Engineer: The target is an FHA domain-containing protein from Boreoeutheria: MKAYLKSADGFFVLNKSTTIGKHVDSDLVLQSSDIDNHHALIEFNETEGSFVLQDFNSRNGTFVNECHIQNVAVKLIPGDILRFGSMGLTYELVIESPPQVSPASARSRMEMRGYAGARVQGRGWR

The starting nanobody is: DVQLQESGGGLVQAGGSLRLSCAASGSIDSFFIMGWWRQAPGKEREFVARITTLGTTNLADSVKGRFTISIDSAENTLALQMNRLKPEDTAVYYCFALRRGDYWGQGTQVTVSS

Computed backbone of the complex, before any changes:
Amino acid sequence: MKAYLKSADGFFVLNKSTTIGKHVDSDLVLQSSDIDNHHALIEFNETEGSFVLQDFNSRNGTFVNECHIQNVAVKLIPGDILRFGSMGLTYELVIESPPQVSPASARSRMEMRGYAGARVQGRGWR
Amino acid sequence: DVQLQESGGGLVQAGGSLRLSCAASGSIDSFFIMGWWRQAPGKEREFVARITTLGTTNLADSVKGRFTISIDSAENTLALQMNRLKPEDTAVYYCFALRRGDYWGQGTQVTVSS
């Protein structure tokens, strides 16, 4: 499985763990003034078989499909549109699966996805 | 309000091993990320290793296969096991933790002699 974030600036390959922020030590460095030094984390959860996005209580927010998430973790699905801060680029999650014959539509996944439980607790967040 | 205290540094011969520990004043399981950074004389601070609350570890390429990062929840400590040490590993090693802000330890000196 290959995964990446697609934006107007190109592609960023996602590994098991990707830190996002203004800090130079971030895996994905975002240089806008409205981005926190340690803004967010995208991490592959092997038990769920999916990427999870955790916001670190950012000042200007993290957004999944324009839904503000605050200091919570949410499961990502292919085609989700992410934005960090109020003024940043948008990023599309792309997952390249092995060759397949299924014609399933990504649009259906977006319509079926609920945000009511977006406050998913990780391992004992306090 | 979080305090981090490193220990385990010292002088070691090349090829030897050291184990660094970092004690935290709060529950270590409550941090999103913990890790180790180092700063050699005359150089910028650089990433060494990190571990997340899901247990995912990342290590700098220069230390992969030689260093191991772990959390001991029973002792409430973060550890860095350093094997096959090289003179290039000589640096001050800093413990780092992220919860609702950045927390840094004071640093512990590691010196690797040839």

Analyst: Every structure and binding outcome here is a prediction from a modeled interface, not a measurement.

Engineer: What does N58I do in the binder's CDR2, numbering sequentially along each chain?

Analyst: It is predicted to bind more weakly than the starting sequence, which remains the template. Neither docks convincingly, so contacts cannot say why.

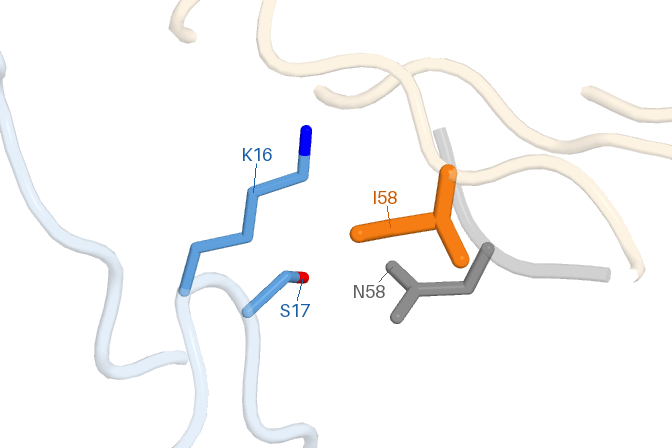
N58I near target Lys16 and Ser17, with the old side chain gray, the new one orange and target residues blue. Dashes in these pictures mark polar contacts in a single prediction; a bond that most other predictions lack is treated as absent in the text.

Engineer: And a positive charge there, N58R?

Analyst: This too is predicted to bind more weakly and is dropped. The binder's placement is still uncertain.

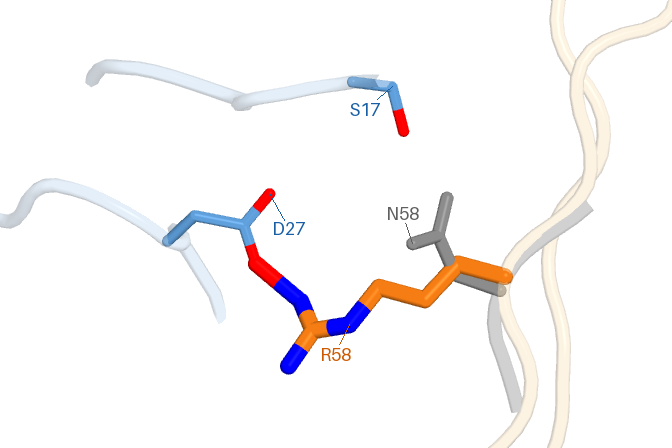
N58R near target Ser17 and Asp27.

Engineer: What about L54V with T56L, also in CDR2?

Analyst: The pair is predicted to bind more weakly, so the template stays. There is no reliable interface to interpret.

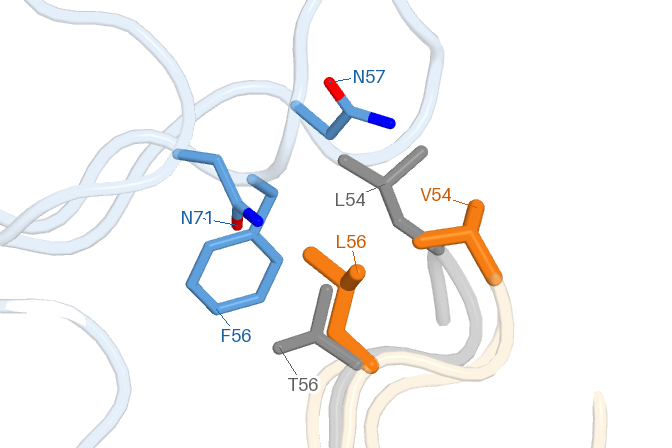
L54V and T56L near target Phe56, Asn57 and Asn71, with the old binder laid onto the new pose.

Engineer: How do F32Y and I33F fare in CDR1?

Analyst: They are predicted to bind more weakly and are discarded. Both enlarge a side chain, but the pose stays unresolved.

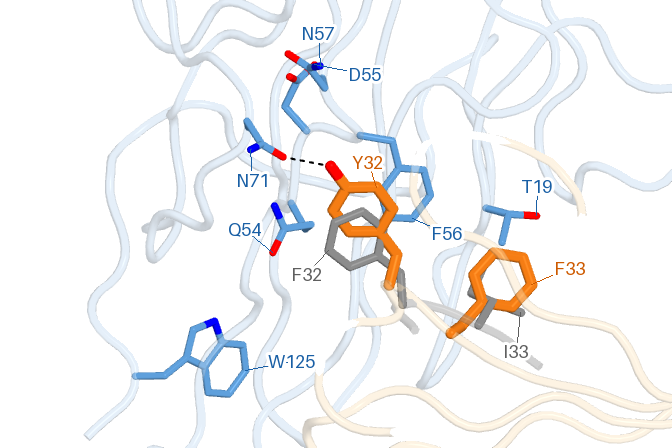
F32Y and I33F near target Gln54, Phe56 and Asn71.

Engineer: Suppose F32Y comes with I33V and T53N?

Analyst: That design is also predicted to bind more weakly, again without a trustworthy pose. None of it is kept.

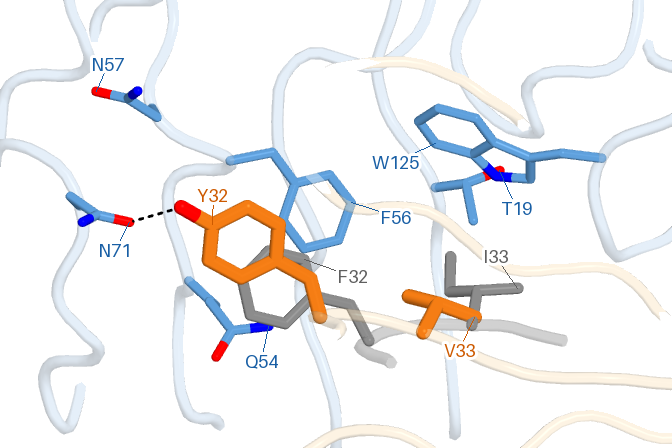
F32Y and I33V near target Gln54, Phe56 and Asn71.

Engineer: And F32Y with L98I in CDR3?

Analyst: It is predicted to bind far more tightly and becomes the template. A credible pose emerges: binder Tyr32 rests against target Gln54 and Phe56 and hydrogen-bonds to Asn71, while binder Ile98 meets target His38 and Phe56. Nonpolar surfaces plausibly suit those target rings, though this design cannot divide the credit.

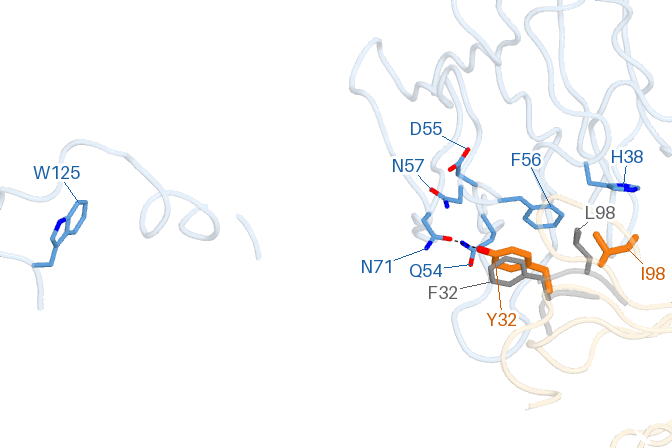
F32Y and L98I near target His38, Gln54, Phe56 and Asn71.

Engineer: What comes of T53N, L54M and N58I together?

Analyst: The trio is predicted to bind more tightly and is carried forward. Binder Asn53 hydrogen-bonds to target Gln54, where threonine had no stable contact. Binder Met54 extends leucine's contact with target Glu43 to Leu41 and Val52, a hydrophobic strand surface suited to its flexible chain. Binder Ile58 trades a hydrogen bond to target Ser17 for packing against Lys16 and Ser17.

The pose moves too, bringing binder Thr56 against target Glu43. No substitution can take sole credit, but N58I, unfavorable earlier, is at least tolerated in this setting.

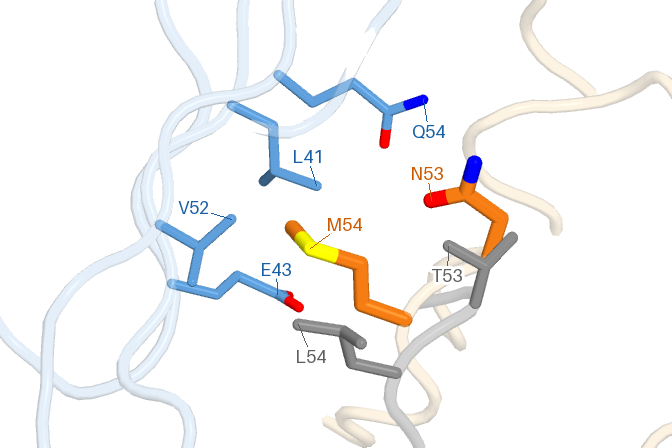
T53N and L54M near target Leu41, Glu43, Val52 and Gln54.

Engineer: What does reversing a CDR3 charge with R99D do?

Analyst: The result is predicted to bind more tightly and is the new template. Old and new side chains only graze target Phe56, but the pose adjusts and binder Asp102 gains a hydrogen bond to target His38. The benefit may therefore be indirect.

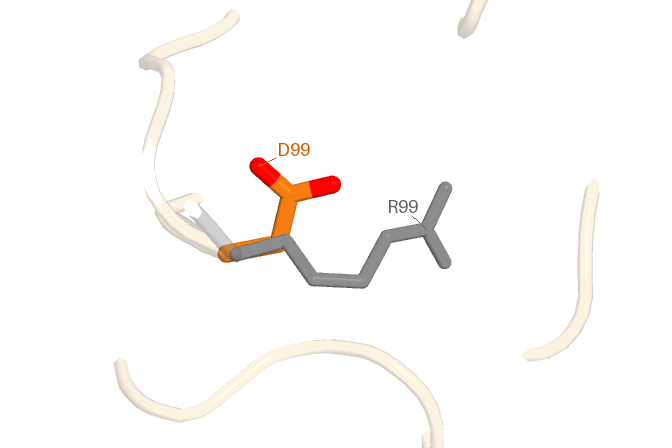
R99D, with no target residue close enough to be drawn.

Engineer: How about N53Y in CDR2?

Analyst: It is predicted to bind more tightly, so the template takes it. Like asparagine, binder Tyr53 hydrogen-bonds to target Gln54 and touches Trp125. It adds packing against target Gln54 and Arg119, plus a backbone-to-backbone hydrogen bond with Arg126. The broad ring seems to bridge the target's strand and C-terminal tail, outweighing binder Met54's lost contact with target Leu41.

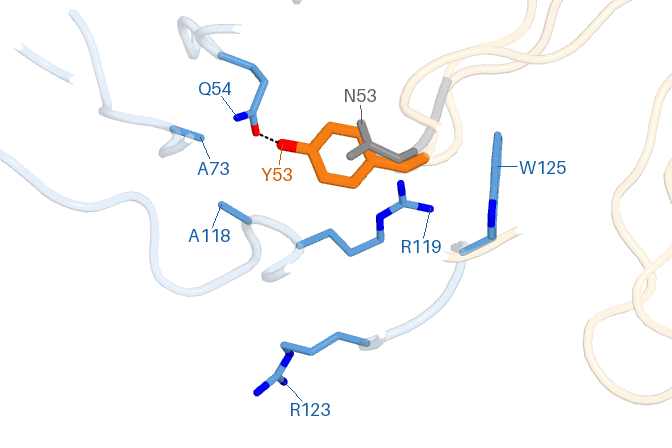
N53Y near target Gln54, Arg119 and Trp125.

Engineer: What happens with Y32P in CDR1?

Analyst: The design is predicted to bind far more weakly and is dropped. Proline still touches target Phe56 but loses tyrosine's contacts with Gln54 and Asn71. The pose shifts, and binder Ile28 and Met34 leave target Trp125, despite some new CDR2 contacts. Proline's restricted backbone may distort the loop.

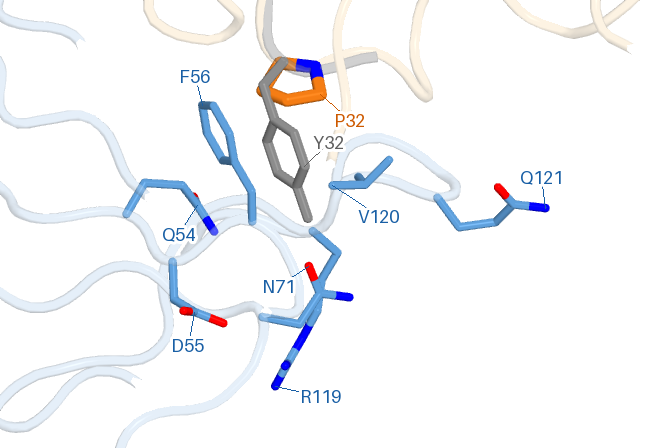
Y32P near target Gln54, Phe56 and Asn71.

Engineer: And leucines across the CDRs: S30L, Y53L and R100L?

Analyst: Together they are predicted to bind far more weakly, leaving the template unchanged. Binder position 30 loses its faint contact with target Arg119 and Gln121, and Leu53 holds none of tyrosine's partners. Binder Arg100 lay against target Asp36, Asn57 and Arg59, hydrogen-bonding to the Asn57 backbone; leucine only brushes Phe56 and Asn57. As the pose moves, CDR1 also releases target Trp125. Leucine probably suits these polar surroundings poorly, but the blame cannot be apportioned.

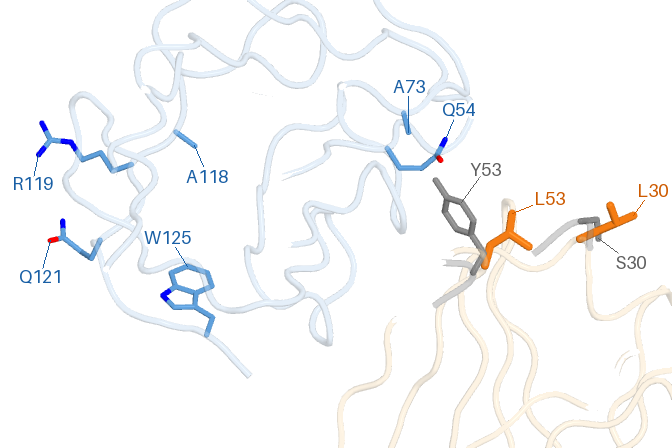
S30L and Y53L near target Gln54, Arg119, Gln121 and Trp125.

Engineer: What about Y53N with I58T?

Analyst: This pair is predicted to bind more weakly and is set aside. Binder Asn53 hardly reaches target Gln54, and Thr58 only skims target Lys16 and Ser17, where isoleucine packed. Asparagine already trailed tyrosine, so threonine's own cost is unclear.

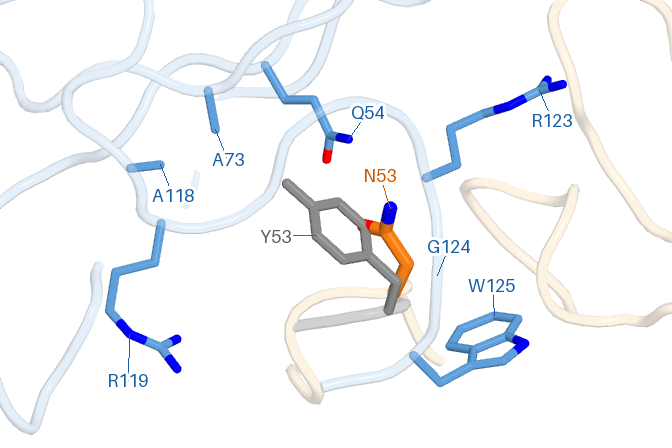
Y53N near target Gln54, Arg119 and Trp125.

Engineer: Does restoring leucine with I98L matter?

Analyst: It is predicted to bind far more weakly, so Ile98 stays. Both isomers contact target His38 and Phe56. With leucine, though, binder Ile28 and Tyr53 lose their packing against target Trp125, and framework Arg45 loses its salt bridge to target Asp25. Isoleucine's branch near the backbone may help seat the whole binder, which suggests L98I mattered in the earlier pair.

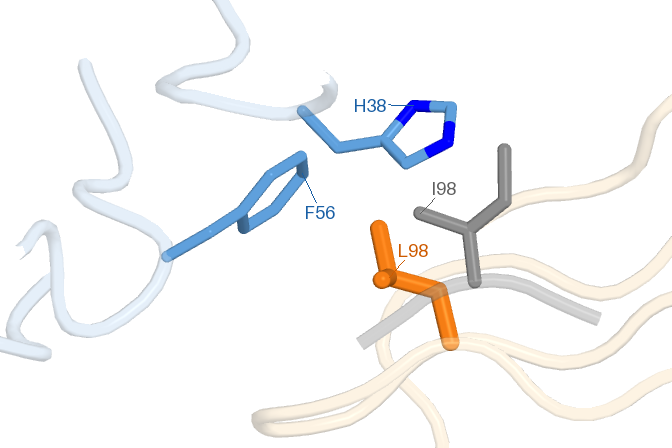
I98L near target His38 and Phe56.

Engineer: What does M54W do in CDR2?

Analyst: It is predicted to bind about as tightly, and the template keeps methionine. Tryptophan retains target Glu43 and Val52 and adds Leu41, Gln54 and Ala73. There is apparently room for bulk, but more contact brings no clear gain.

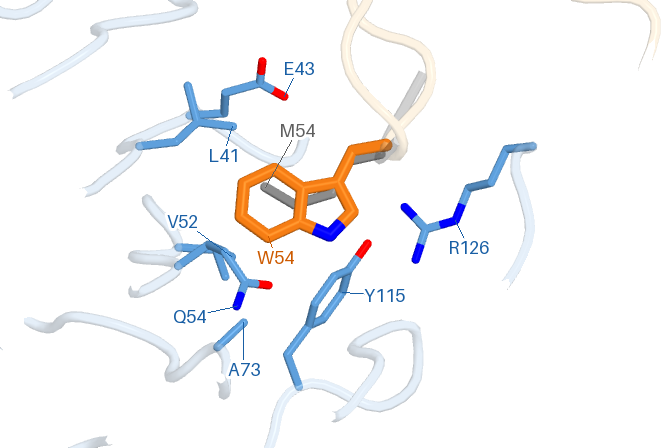
M54W near target Leu41, Glu43, Val52, Gln54 and Ala73.

Engineer: And removing a hydroxyl with Y32F?

Analyst: Predicted binding is essentially unchanged, and Tyr32 stays. Phenylalanine gives up the hydrogen bond to target Asn71, still lies against Gln54 and Phe56, and picks up Arg123. The hydroxyl looks dispensable here.

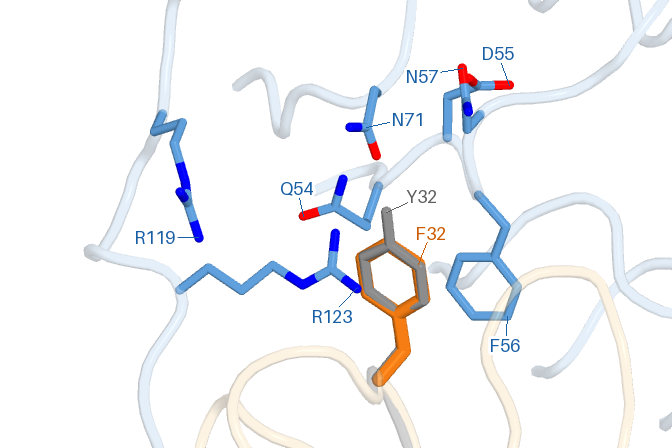
Y32F near target Gln54, Phe56, Asn71 and Arg123.

Engineer: How do D29Y and F31W in CDR1 fare with I98Q?

Analyst: The combination is predicted to bind far more weakly and is discarded. Binder Asp29 and Phe31 made backbone hydrogen bonds to target Arg119, with Asp29 also against Gly122; their replacements make no lasting contact. Binder Gln98 keeps target His38 but loses Phe56, and binder Ile28 releases target Trp125. Bulk in CDR1, polarity at 98 or both could be responsible.

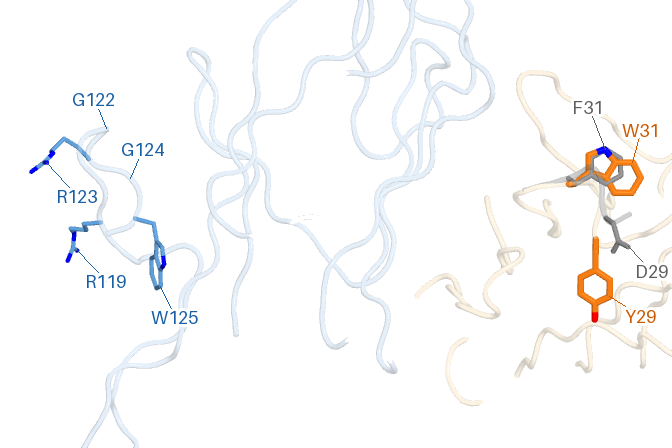
D29Y and F31W near target Arg119, Gly122 and Trp125.

Engineer: What about T52I in CDR2?

Analyst: It is predicted to bind far more weakly, so threonine stays. Isoleucine still sits against target Leu41 and Glu43 but has no hydroxyl to hydrogen-bond with Glu43. Binder Thr56 and Thr57 also lose target Lys16, and binder Asp102 loses its bond to target His38. Threonine's bond plausibly anchors the loop.

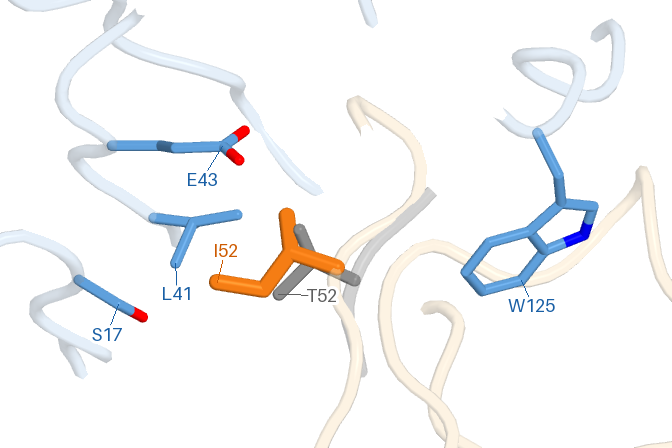
T52I near target Ser17, Leu41 and Glu43.

Engineer: And Y32L in CDR1?

Analyst: That design is predicted to bind more weakly and is not adopted. Leucine loses the bond to target Asn71 and contacts Gln54, Phe56 and Arg123, just as phenylalanine does. Binder Met54 gains target Asn45, while binder Tyr53 slips off target Trp125. Since phenylalanine is tolerated, the missing flat ring is the likelier cause.

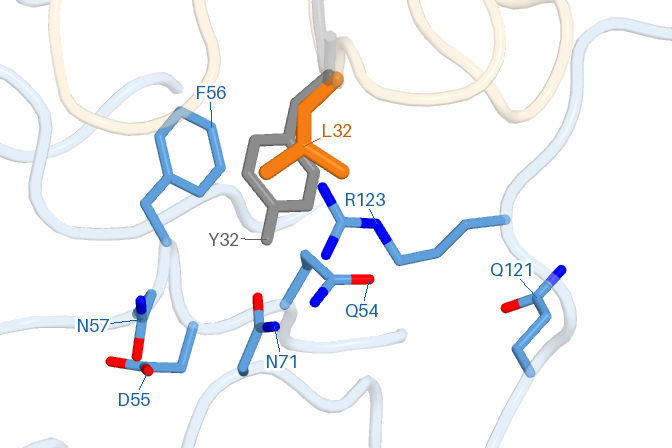
Y32L near target Gln54, Phe56 and Arg123.

Engineer: What does Y53S do?

Analyst: It is predicted to bind more weakly, and the template stands. Serine keeps none of tyrosine's contacts with target Gln54, Arg119, Trp125 or Arg126. Binder Ile28 loses its packing against target Trp125, although binder Met54 regains target Leu41. A hydroxyl without the ring's reach seems insufficient.

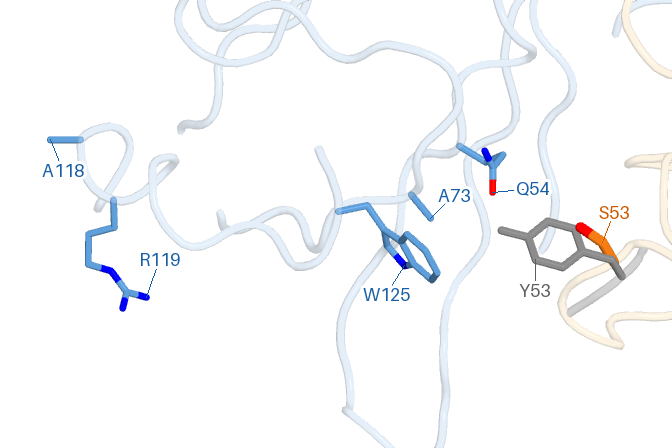
Y53S near target Gln54, Arg119 and Trp125.

Engineer: Which design is best overall?

Analyst: The one carrying F32Y, T53Y, L54M, N58I, L98I and R99D. It has a confidently modeled interface and is predicted to bind far more tightly than the start.

Its sequence is: DVQLQESGGGLVQAGGSLRLSCAASGSIDSFYIMGWWRQAPGKEREFVARITYMGTTILADSVKGRFTISIDSAENTLALQMNRLKPEDTAVYYCFAIDRGDYWGQGTQVTVSS

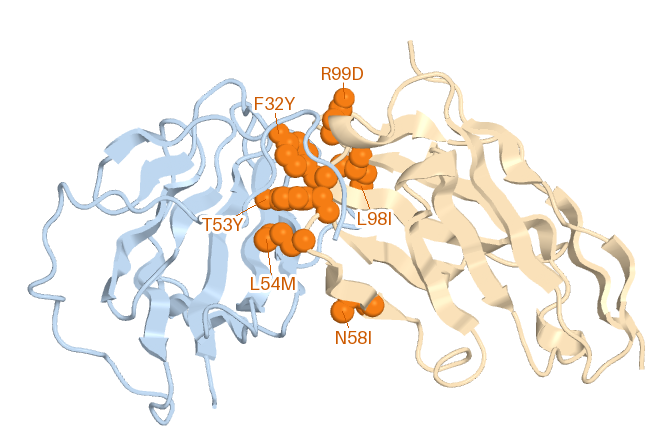
The whole final complex, with the target pale blue, the binder pale orange and side chains that differ from the start as orange spheres.

Engineer: So what does this target want from a binder?

Analyst: The predictions favor an aromatic ring at binder position 32 and isoleucine at 98, both against target Phe56. In CDR2 they favor threonine at 52 to hydrogen-bond with target Glu43, and tyrosine at 53 to span target Gln54, Arg119 and Trp125. Methionine and tryptophan serve about equally at 54. Aspartate beats arginine at 99, while the evidence for Ile58 comes only from combined substitutions.

The modeled interface also rests on the binder's CDR1 backbone bonding to target Arg119 and Trp125, binder Arg45 and Arg50 pairing with target Asp25 and Asp27, and binder Arg100 and Asp102 bonding to target Asn57 and His38. The predictions disfavor proline or leucine at 32, isoleucine at 52, smaller side chains at 53 and leucine at 98. Many of the weaker designs also loosen their hold on target Trp125, so that contact looks worth preserving.